# A nanobody against a Terriglobia transglycosylase SLT domain-containing protein

The site on this transglycosylase SLT domain-containing protein from Terriglobia poses a mixed chemical problem. A short strand offers backbone hydrogen bonds between greasy side chains, neighbouring helices present tyrosines and small nonpolar residues, and the surrounding loops carry polar and charged groups. A binder has to cover the nonpolar surface without leaving buried polar groups unpaired.

Target sequence: MRKLITSGMFVMGIVSLPVSMSLSQARTTPSSDYRNDPRLQTLRNFFSKAECPAAKYSEAFLEAADAYELDWRLLPSLSFVESTGGKSARFNNLFGWDSGRAHFPNPIAAIHAVGYKLANSILYKDKSLDRLLATYNPKLEYAQKVKSVMRRISPSE

Starting nanobody (VHH): QVQLVETGGGLVQPGGSLRLSCAASGFNFSRFYMGWARQVPGKGLEWVSYISKDGSTGYQDSVKGRFTISRDNAKSTVYLQMNSLKPEDTAVYYCATFALIGEDEVLLLSWGQGTQVTVSS

The two are predicted to dock like this:
Amino acid sequence: MRKLITSGMFVMGIVSLPVSMSLSQARTTPSSDYRNDPRLQTLRNFFSKAECPAAKYSEAFLEAADAYELDWRLLPSLSFVESTGGKSARFNNLFGWDSGRAHFPNPIAAIHAVGYKLANSILYKDKSLDRLLATYNPKLEYAQKVKSVMRRISPSE
Amino acid sequence: QVQLVETGGGLVQPGGSLRLSCAASGFNFSRFYMGWARQVPGKGLEWVSYISKDGSTGYQDSVKGRFTISRDNAKSTVYLQMNSLKPEDTAVYYCATFALIGEDEVLLLSWGQGTQVTVSS
């Protein structure tokens, strides 16, 4: 059972979501350590001030941004514009993926699935921020909303 | 575009060995968890092994001690050394990029076309 991802302006024909699987014997191998990273507290403060459920996934946002080489403010800002940081999300779909129809096993999966697509999909790869945002949502004011949130998180960085 | 190309599958007798290779391109290989999943006939897709960007590894219980995953970041290549093969290891093996999404859950991000491994006398 596959769902189309349409909220981010995926071209027709992209019909699958990433597959998740259980690790029955997975070691919890820590990813990067963000405890002393000032971006972590900045994201936590931003989301907590607005009482967003996404605050507890701030580390996952940073991990995905670093893994996929995205501006660290991008995914948090998209989630804020699309679901107010999770307040209006259904099925862990923080990003309104597939016109709100996408289902994720948890919010961390949504963060990684969307981040990976923005970095590696033919639709998004190597685009400037303005072009990426116009592809994600072609409404004239959308890119300005997302960039405004990015500046609220951290100016120019 | 992301490409993952598996090689090294084939027919082998029980107790035998095979070494799978996966050539990766189109992404920053050294930043990704890499791993192997397999499609066993009559069953769903199951993970086999992963290797983190820092070299830490994980294995499904049924393959621990028999399979060894490794990576060569300079060649953008992942390997799976499979020893002491059993008929139940018969599957199509897919090289994949992974994300950890919980203590005991992974998300497949991309995968290749797969390579057939058949263990039969």
């Amino acid at each position: 059972m596959r769902k189309l991802i349409t909220s981010g302006m995926f071209v027709m024909g992209i019909v699958s979501l990433p597959v998740s699987m259980s690790l029955s014997q997975a070691r919890t191998t820590p990813s990067s350590d963000y405890r002393n990273d000032p971006r972590l507290q900045t994201l936590r403060n931003f989301f907590s001030k607005a009482e967003c459920p996404a605050a507890k996934y701030s580390e996952a946002f940073l991990e995905a941004a670093d893994a996929y080489e995205l501006d660290w403010r991008l995914l948090p800002s998209l989630s804020f514009v699309e679901s107010t940081g999770g307040k209006s999300a259904r099925f862990n779909n923080l990003f309104g993926w597939d016109s709100g129809r996408a289902h994720f096993p948890n919010p961390i999966a949504a963060i990684h699935a969307v981040g990976y697509k923005l970095a590696n999909s033919i639709l998004y790869k190597d685009k400037s921020l303005d072009r990426l945002l116009a592809t994600y949502n072609p409404k004239l004011e959308y890119a300005q909303k997302v960039k405004s949130v990015m500046r609220r998180i951290s100016p120019s960085e | 575009q992301v490409q993952l190309v598996e090689t090294g599958g084939g027919l082998v007798q029980p107790g035998g060995s095979l070494r799978l290779s996966c050539a990766a391109s189109g992404f920053n290989f050294s930043r990704f968890y890499m791993g192997w999943a397999r499609q066993v006939p009559g069953k769903g897709l199951e993970w086999v092994s992963y290797i983190s960007k820092d070299g830490s590894t994980g294995y499904q219980d049924s393959v621990k001690g028999r399979f060894t995953i490794s990576r060569d970041n300079a060649k953008s290549t992942v390997y799976l050394q499979m020893n002491s093969l059993k008929p139940e290891d018969t599957a199509v093996y897919y090289c994949a990029t992974f994300a950890l999404i919980g203590e005991d859950e992974v998300l497949l991000l991309s995968w290749g076309q797969g390579t057939q491994v058949t263990v039969s006398s």

Every structure and every effect on binding described here comes from computation, not experiment. Numbering is sequential along each chain and follows no antibody scheme. Each mutant is built on the running best, initially the starting nanobody, and compared with it.

## Around the target's Tyr68 and Tyr116

S110Y in the binder likely gives a poorer binder than the running best. Ser110, in CDR3, lies against the target's Tyr116 and hydrogen-bonds to it, whereas the mutant cannot be placed on the target reliably. A tyrosine ring may be too large for a spot that suits a small hydroxyl. Ser110 stays.

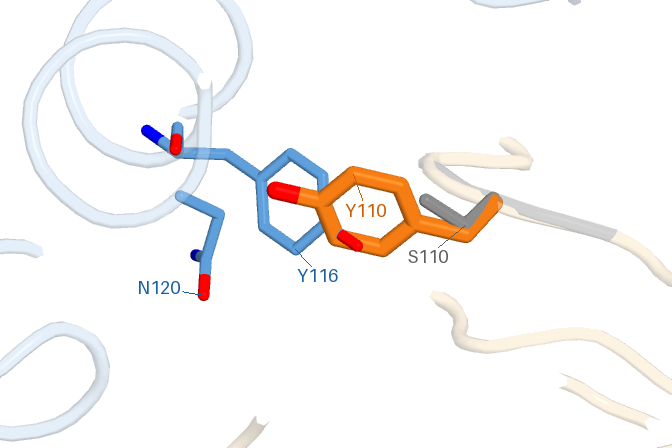
S110Y laid onto the earlier design's pose, with the old side chain in gray, the new one in orange and the target's Tyr116 and Asn120 in blue. Only one of the repeated predictions is pictured each time, with dashes for its possible hydrogen bonds; some don't hold up in repeat predictions, and the text doesn't count them.

If you make G26V and F32Y together in CDR1, predicted binding goes up. Tyr32 keeps the phenylalanine's packing against the target's Tyr68 and Tyr116 and adds a hydrogen bond to its Asn120. Val26, like the glycine, only grazes the target, while the binder's Phe27 gains contact with target Glu69. The new hydrogen bond is a plausible cause, though this mutant does not separate the replacements. Both are carried forward.

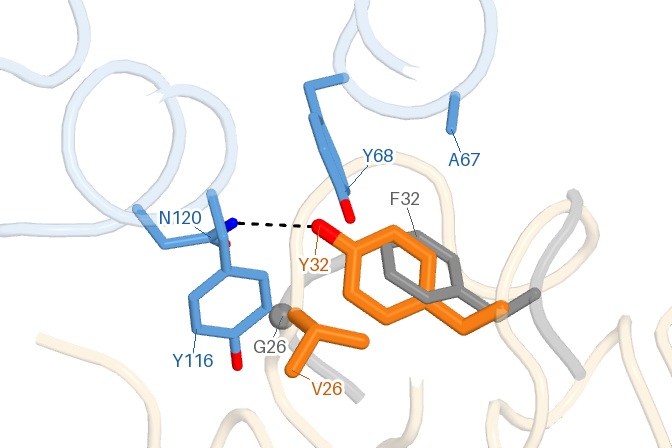
F32Y and G26V beside the target's Ala67, Tyr68, Tyr116 and Asn120.

With Y32R and L109I introduced, modelled affinity falls sharply, and no dependable binding mode emerges. Arginine puts a charge where a ring met the target's tyrosines, and isoleucine moves the branch point of a CDR3 side chain that rested on target Tyr116. Either could be responsible, and neither is kept.

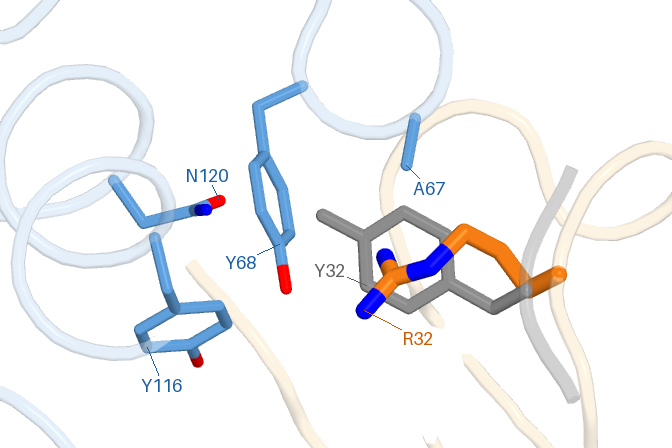
Y32R with the target's Ala67, Tyr68, Tyr116 and Asn120.

Y32N with E103P likely makes a better binder than the running best. Asn32 only brushes the target's tyrosines and gives up the bond to its Asn120. In CDR3, Pro103 trades a glancing contact with target Thr28 for equally light ones with Leu23 and Arg27. These contacts do not explain the gain, which may be indirect: the binder's Arg31 and Thr97 now settle against target Glu69 and Tyr116, respectively. Both replacements join the running best.

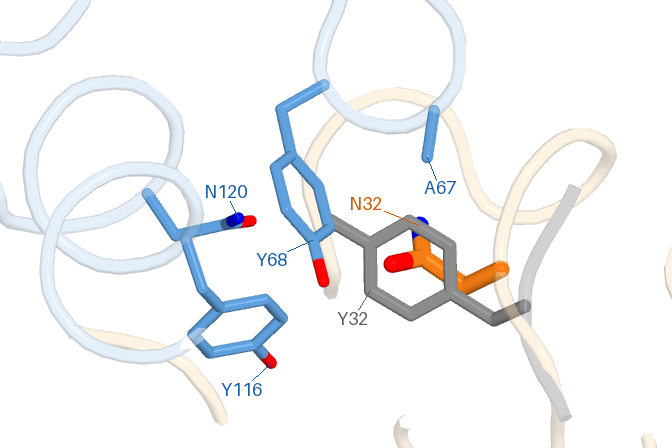
Y32N near the target's Ala67, Tyr68, Tyr116 and Asn120.

## CDR3 along the target's strand and helices

If you make I101L, predicted binding goes down. Ile101 nestles against the target's Pro105, Ile108 and Ala109, with its backbone hydrogen-bonded to Asn106. Leucine keeps Ile108 and Ala109 and reaches His112, but loses Pro105 and the backbone bond. The binder's Glu105 picks up target Asn106, apparently without making up the loss. Isoleucine's branching close to the backbone may hold this turn in shape, and it stays.

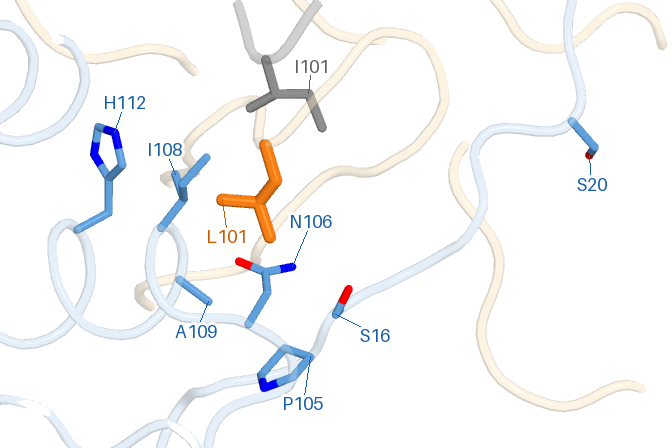
I101L among the target's Pro105, Asn106, Ile108, Ala109 and His112.

With L108Y introduced, computed affinity falls. The binder's Leu108 pairs its backbone with target Val19 and lays its side chain on Met21. Tyrosine does neither and meets target Val15 instead, while the binder's Arg31 loses its salt bridge to target Glu69. The ring seems too bulky to sit beside the paired strand, so leucine is retained.

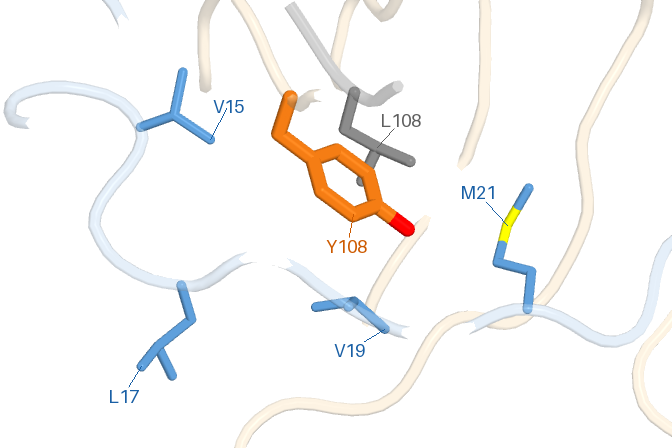
L108Y with the target's Val15, Leu17, Val19 and Met21.

R31S with V106P likely makes a far poorer binder, for which no trustworthy complex is predicted. Arg31 in CDR1 forms the salt bridge to target Glu69 and bonds to the backbone of Asp66, and serine has neither its charge nor its reach. Val106 in CDR3 pairs with the backbone of target Met21, and proline lacks the amide hydrogen that such pairing often needs. Either loss could matter, and the pair is dropped.

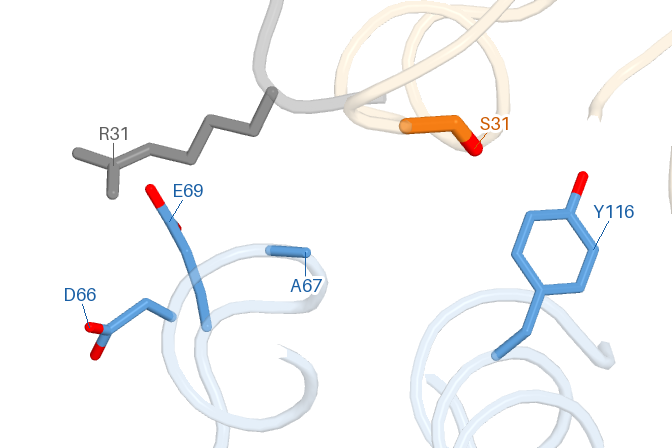
R31S laid onto the earlier design's pose, near the target's Asp66, Ala67 and Glu69.

If you make T97V at the base of CDR3, predicted binding goes up. Threonine both touches and hydrogen-bonds to target Tyr116, while valine, of nearly the same shape, keeps only the packing. A methyl group may suit that ring better than a hydroxyl does. Elsewhere, the binder's Leu100 and the backbone of Pro103 engage target Thr28, and its Leu109 reaches target Tyr68. Val97 is carried forward.

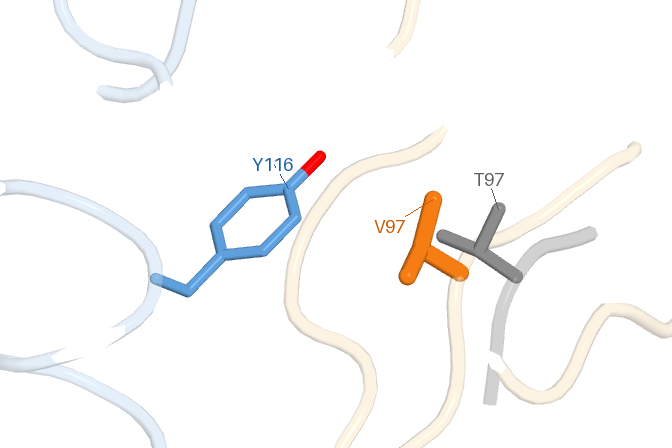
T97V beside the target's Tyr116.

With L108M introduced, modelled affinity holds steady. Methionine reproduces leucine's backbone bond to target Val19 and its contacts with Val19 and Met21, which suggests that a flexible nonpolar chain fits where tyrosine does not. Contacts gained and lost elsewhere bring no net advantage, and the running best keeps Leu108.

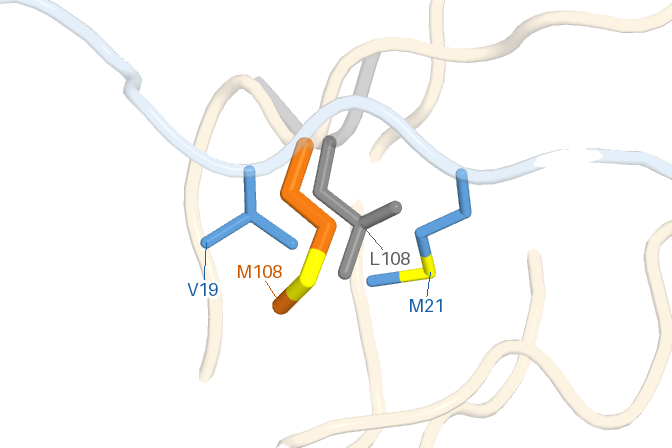
L108M against the target's Val19 and Met21.

Y50G with V106D likely gives a much poorer binder. Glycine removes the CDR2 ring that leaned on target Thr28. Asp106 leaves the target's Met21 and Leu23 for a salt bridge with Arg2 and backbone bonds with Lys3 and Ile5. The nanobody shifts, and its framework Trp47 also loses Met21 and Leu23. A carboxylate probably suits this greasy patch badly, though the missing ring may contribute. Neither replacement is kept.

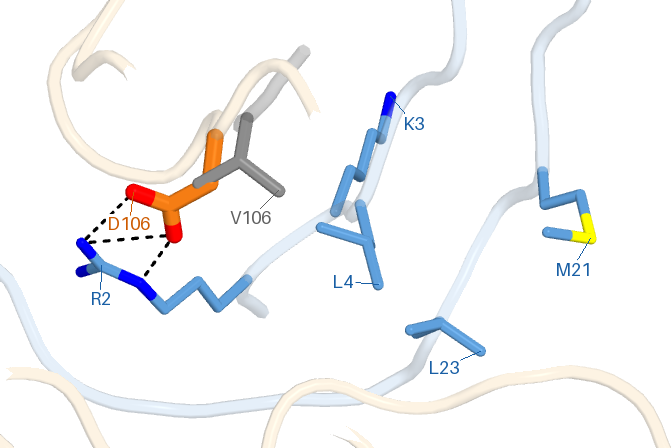
V106D with the target's Arg2, Lys3, Leu4, Met21 and Leu23.

## CDR1 and the tip of CDR3

If you make N32F, restoring the starting residue, predicted binding goes down. Phenylalanine presses on the target's Tyr68 and Tyr116, which asparagine only skims. However, the binder's Tyr33 loses its bond to target Ser31, and its Leu100 and Pro103 lose contacts with target Thr28. In this background, closer packing at position 32 appears to come at the expense of the hold on that loop. Asn32 stays.

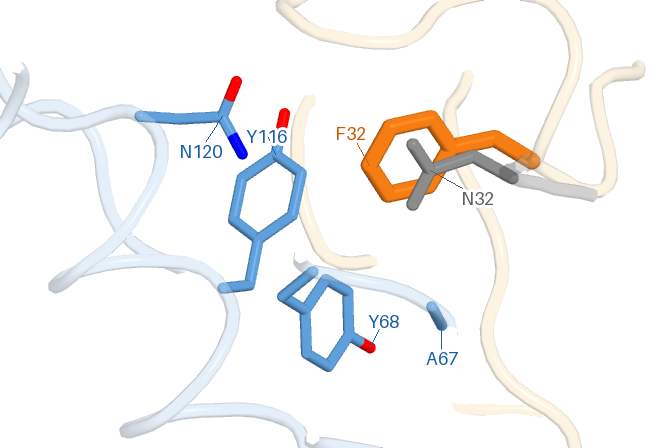
N32F beside the target's Ala67, Tyr68, Tyr116 and Asn120.

With I101R and D104N introduced, computed affinity drops steeply, and the mutant has no reliable placement. Arginine brings a long, charged chain to the nonpolar patch of target Pro105, Ile108 and Ala109. The binder's Asp104 bonds to target Leu23 through its backbone, as asparagine could in principle. That makes arginine the likelier cause, although it is not tested alone. Both are discarded.

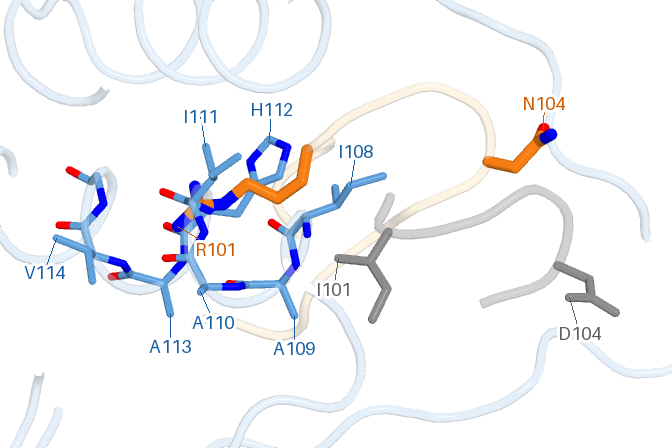
I101R and D104N laid onto the earlier design's pose, with target residues Ile108 through Gly115.

V26G, another return to a starting residue, likely makes a better binder than the running best. Valine hardly reaches the target's Tyr116 and Asn120, whereas the glycine backbone hydrogen-bonds to its Lys125. The binder's Asn32 and Tyr33 gain bonds to the backbones of target Ala67 and Ser31, although Phe27 lets go of target Glu69 and Asn120. Glycine's flexibility may let CDR1 settle more favorably. Gly26 is carried forward.

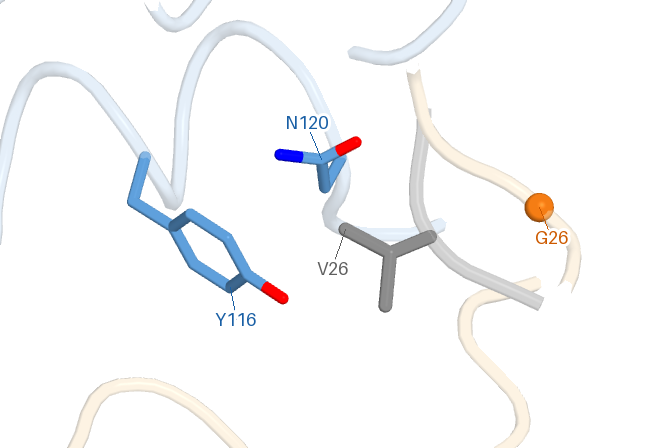
V26G near the target's Tyr116 and Asn120.

If you make L100E, predicted binding goes down sharply. Leu100 in CDR3 rests on target Thr28, and with glutamate there the complex can no longer be modelled with confidence. One possible reason is the cost of partly burying a charge without a partner. Leucine remains.

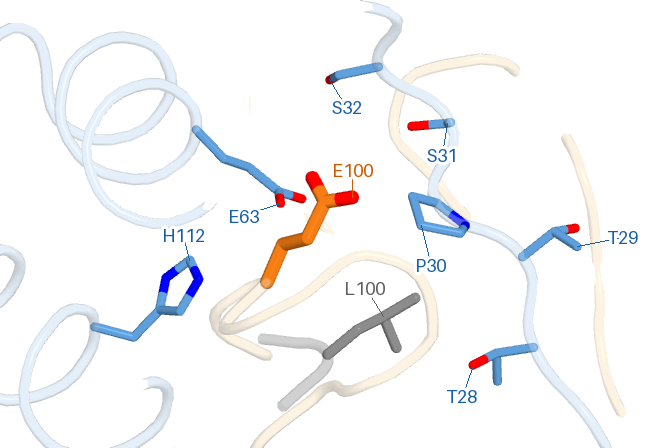
L100E laid onto the earlier design's pose, near the target's Thr28, Ser31, Glu63 and His112.

With P103E introduced, modelled affinity is essentially unchanged. The backbone of Pro103 hydrogen-bonds to target Thr28, while glutamate makes only a faint contact there, so those bonds seem to add little overall. Together with N32F, this points to Asn32 as the more useful half of the earlier Y32N and E103P pair, though the background has since changed. The running best keeps Pro103.

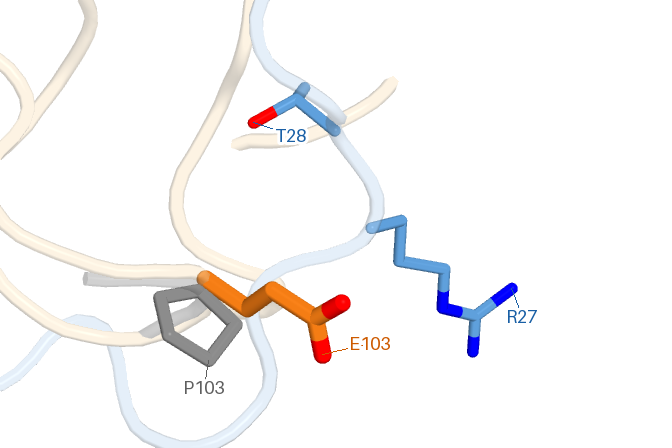
P103E beside the target's Arg27 and Thr28.

## The target's segment from Pro18 to Ser32

Y33E with L107M likely gives a far poorer binder. Tyr33 in CDR1 hydrogen-bonds to target Ser31, whereas glutamate finds no lasting partner. Leu107 in CDR3 bridges the target's Pro18 and Ser20 to its helical Ala109 and Ala113, and methionine keeps only Pro18 and Ala109. The nanobody moves, and its Lys53 loses a bond to target Ser32. The two effects cannot be separated, and neither replacement is kept.

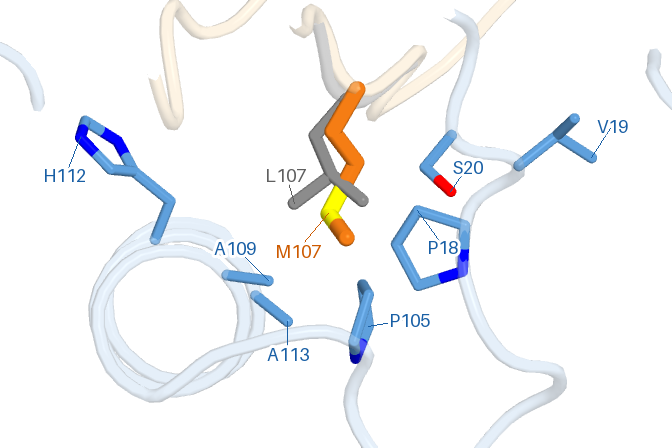
L107M among the target's Pro18, Ser20, Ala109 and Ala113.

If you make L108T, predicted binding goes down. Threonine bonds to target Gly13 in place of Val19 and gives up Met21. As the binder shifts, its Tyr33 loses target Ser31 and its Leu107 loses target Pro18. A short, polar side chain probably covers too little of the strand to hold the pairing in place, as leucine and methionine do. Leu108 stays.

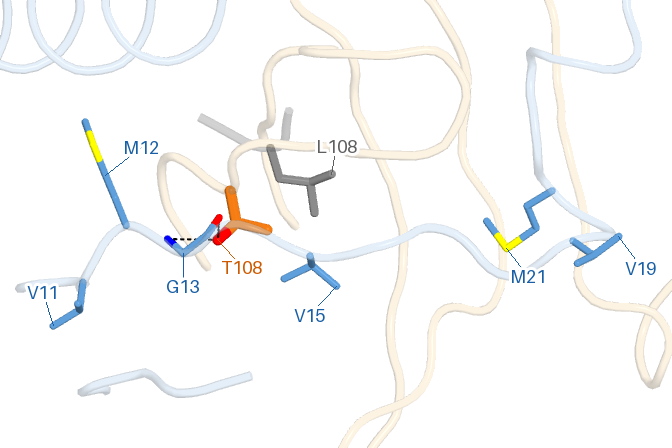
L108T with the target's Gly13, Val15, Val19 and Met21.

With N28M and E105V introduced, computed affinity falls. In CDR1, Met28 still touches target Glu69 but cannot donate asparagine's hydrogen bond. In CDR3, Glu105 bonds to target Ser20, while valine has no stable contact. The binder repositions, pulling its Leu107 off target Pro18 and Ser20. Each replacement removes a polar partner, so either may be responsible, and both are dropped.

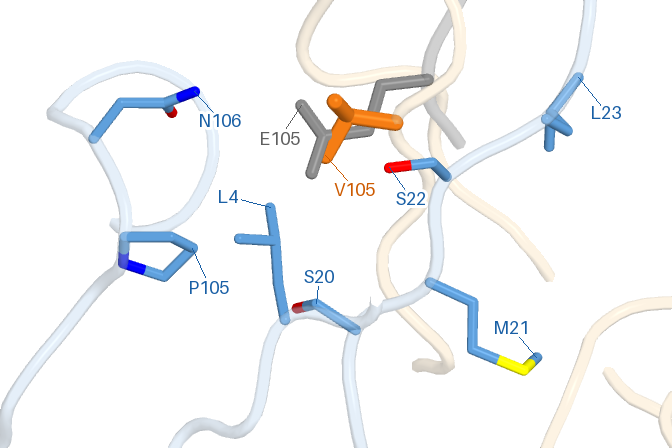
E105V near the target's Ser20, Met21, Ser22, Pro105 and Asn106.

## The whole interface

The best design overall carries F32N, T97V and E103P, with position 26 back at glycine. It is predicted to bind far better than the starting nanobody, and its interface is modelled with confidence.

Final sequence: QVQLVETGGGLVQPGGSLRLSCAASGFNFSRNYMGWARQVPGKGLEWVSYISKDGSTGYQDSVKGRFTISRDNAKSTVYLQMNSLKPEDTAVYYCAVFALIGPDEVLLLSWGQGTQVTVSS

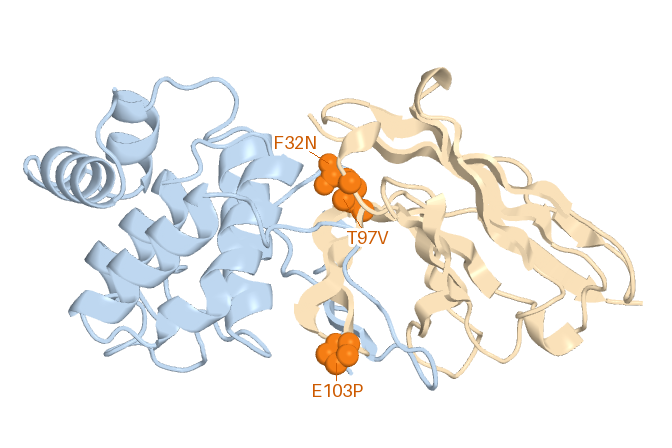
The final complex, with the target in pale blue, the binder in pale orange and the side chains that differ from the start as orange spheres.

The predictions favor a CDR3 that pairs with the target's backbone, joining binder Asp104, Val106 and Leu108 to target Leu23, Met21 and Val19, while framework Leu45 and Trp47 cover Met21. Binder position 108 takes leucine or methionine in preference to tyrosine or threonine. Nearby, the favored binder residues are nonpolar: leucine at 100, isoleucine at 101 and, on evidence from double mutants only, valine at 106 and leucine at 107. Against target Tyr116, the binder does best with compact Val97 and Ser110.

In CDR1, the predictions favor glycine at 26 and asparagine over phenylalanine at 32. The binder's polar links also look worth keeping, though none is tested alone: Asn28 and Arg31 to target Glu69, Tyr33 to target Ser31, and Glu105 in CDR3 to target Ser20. Binder position 103 accepts either proline or glutamate. The changes to avoid, by these predictions, are new charges at the nonpolar CDR3 positions, a large ring at 108 or 110, and anything that disturbs backbone pairing with the target's strand.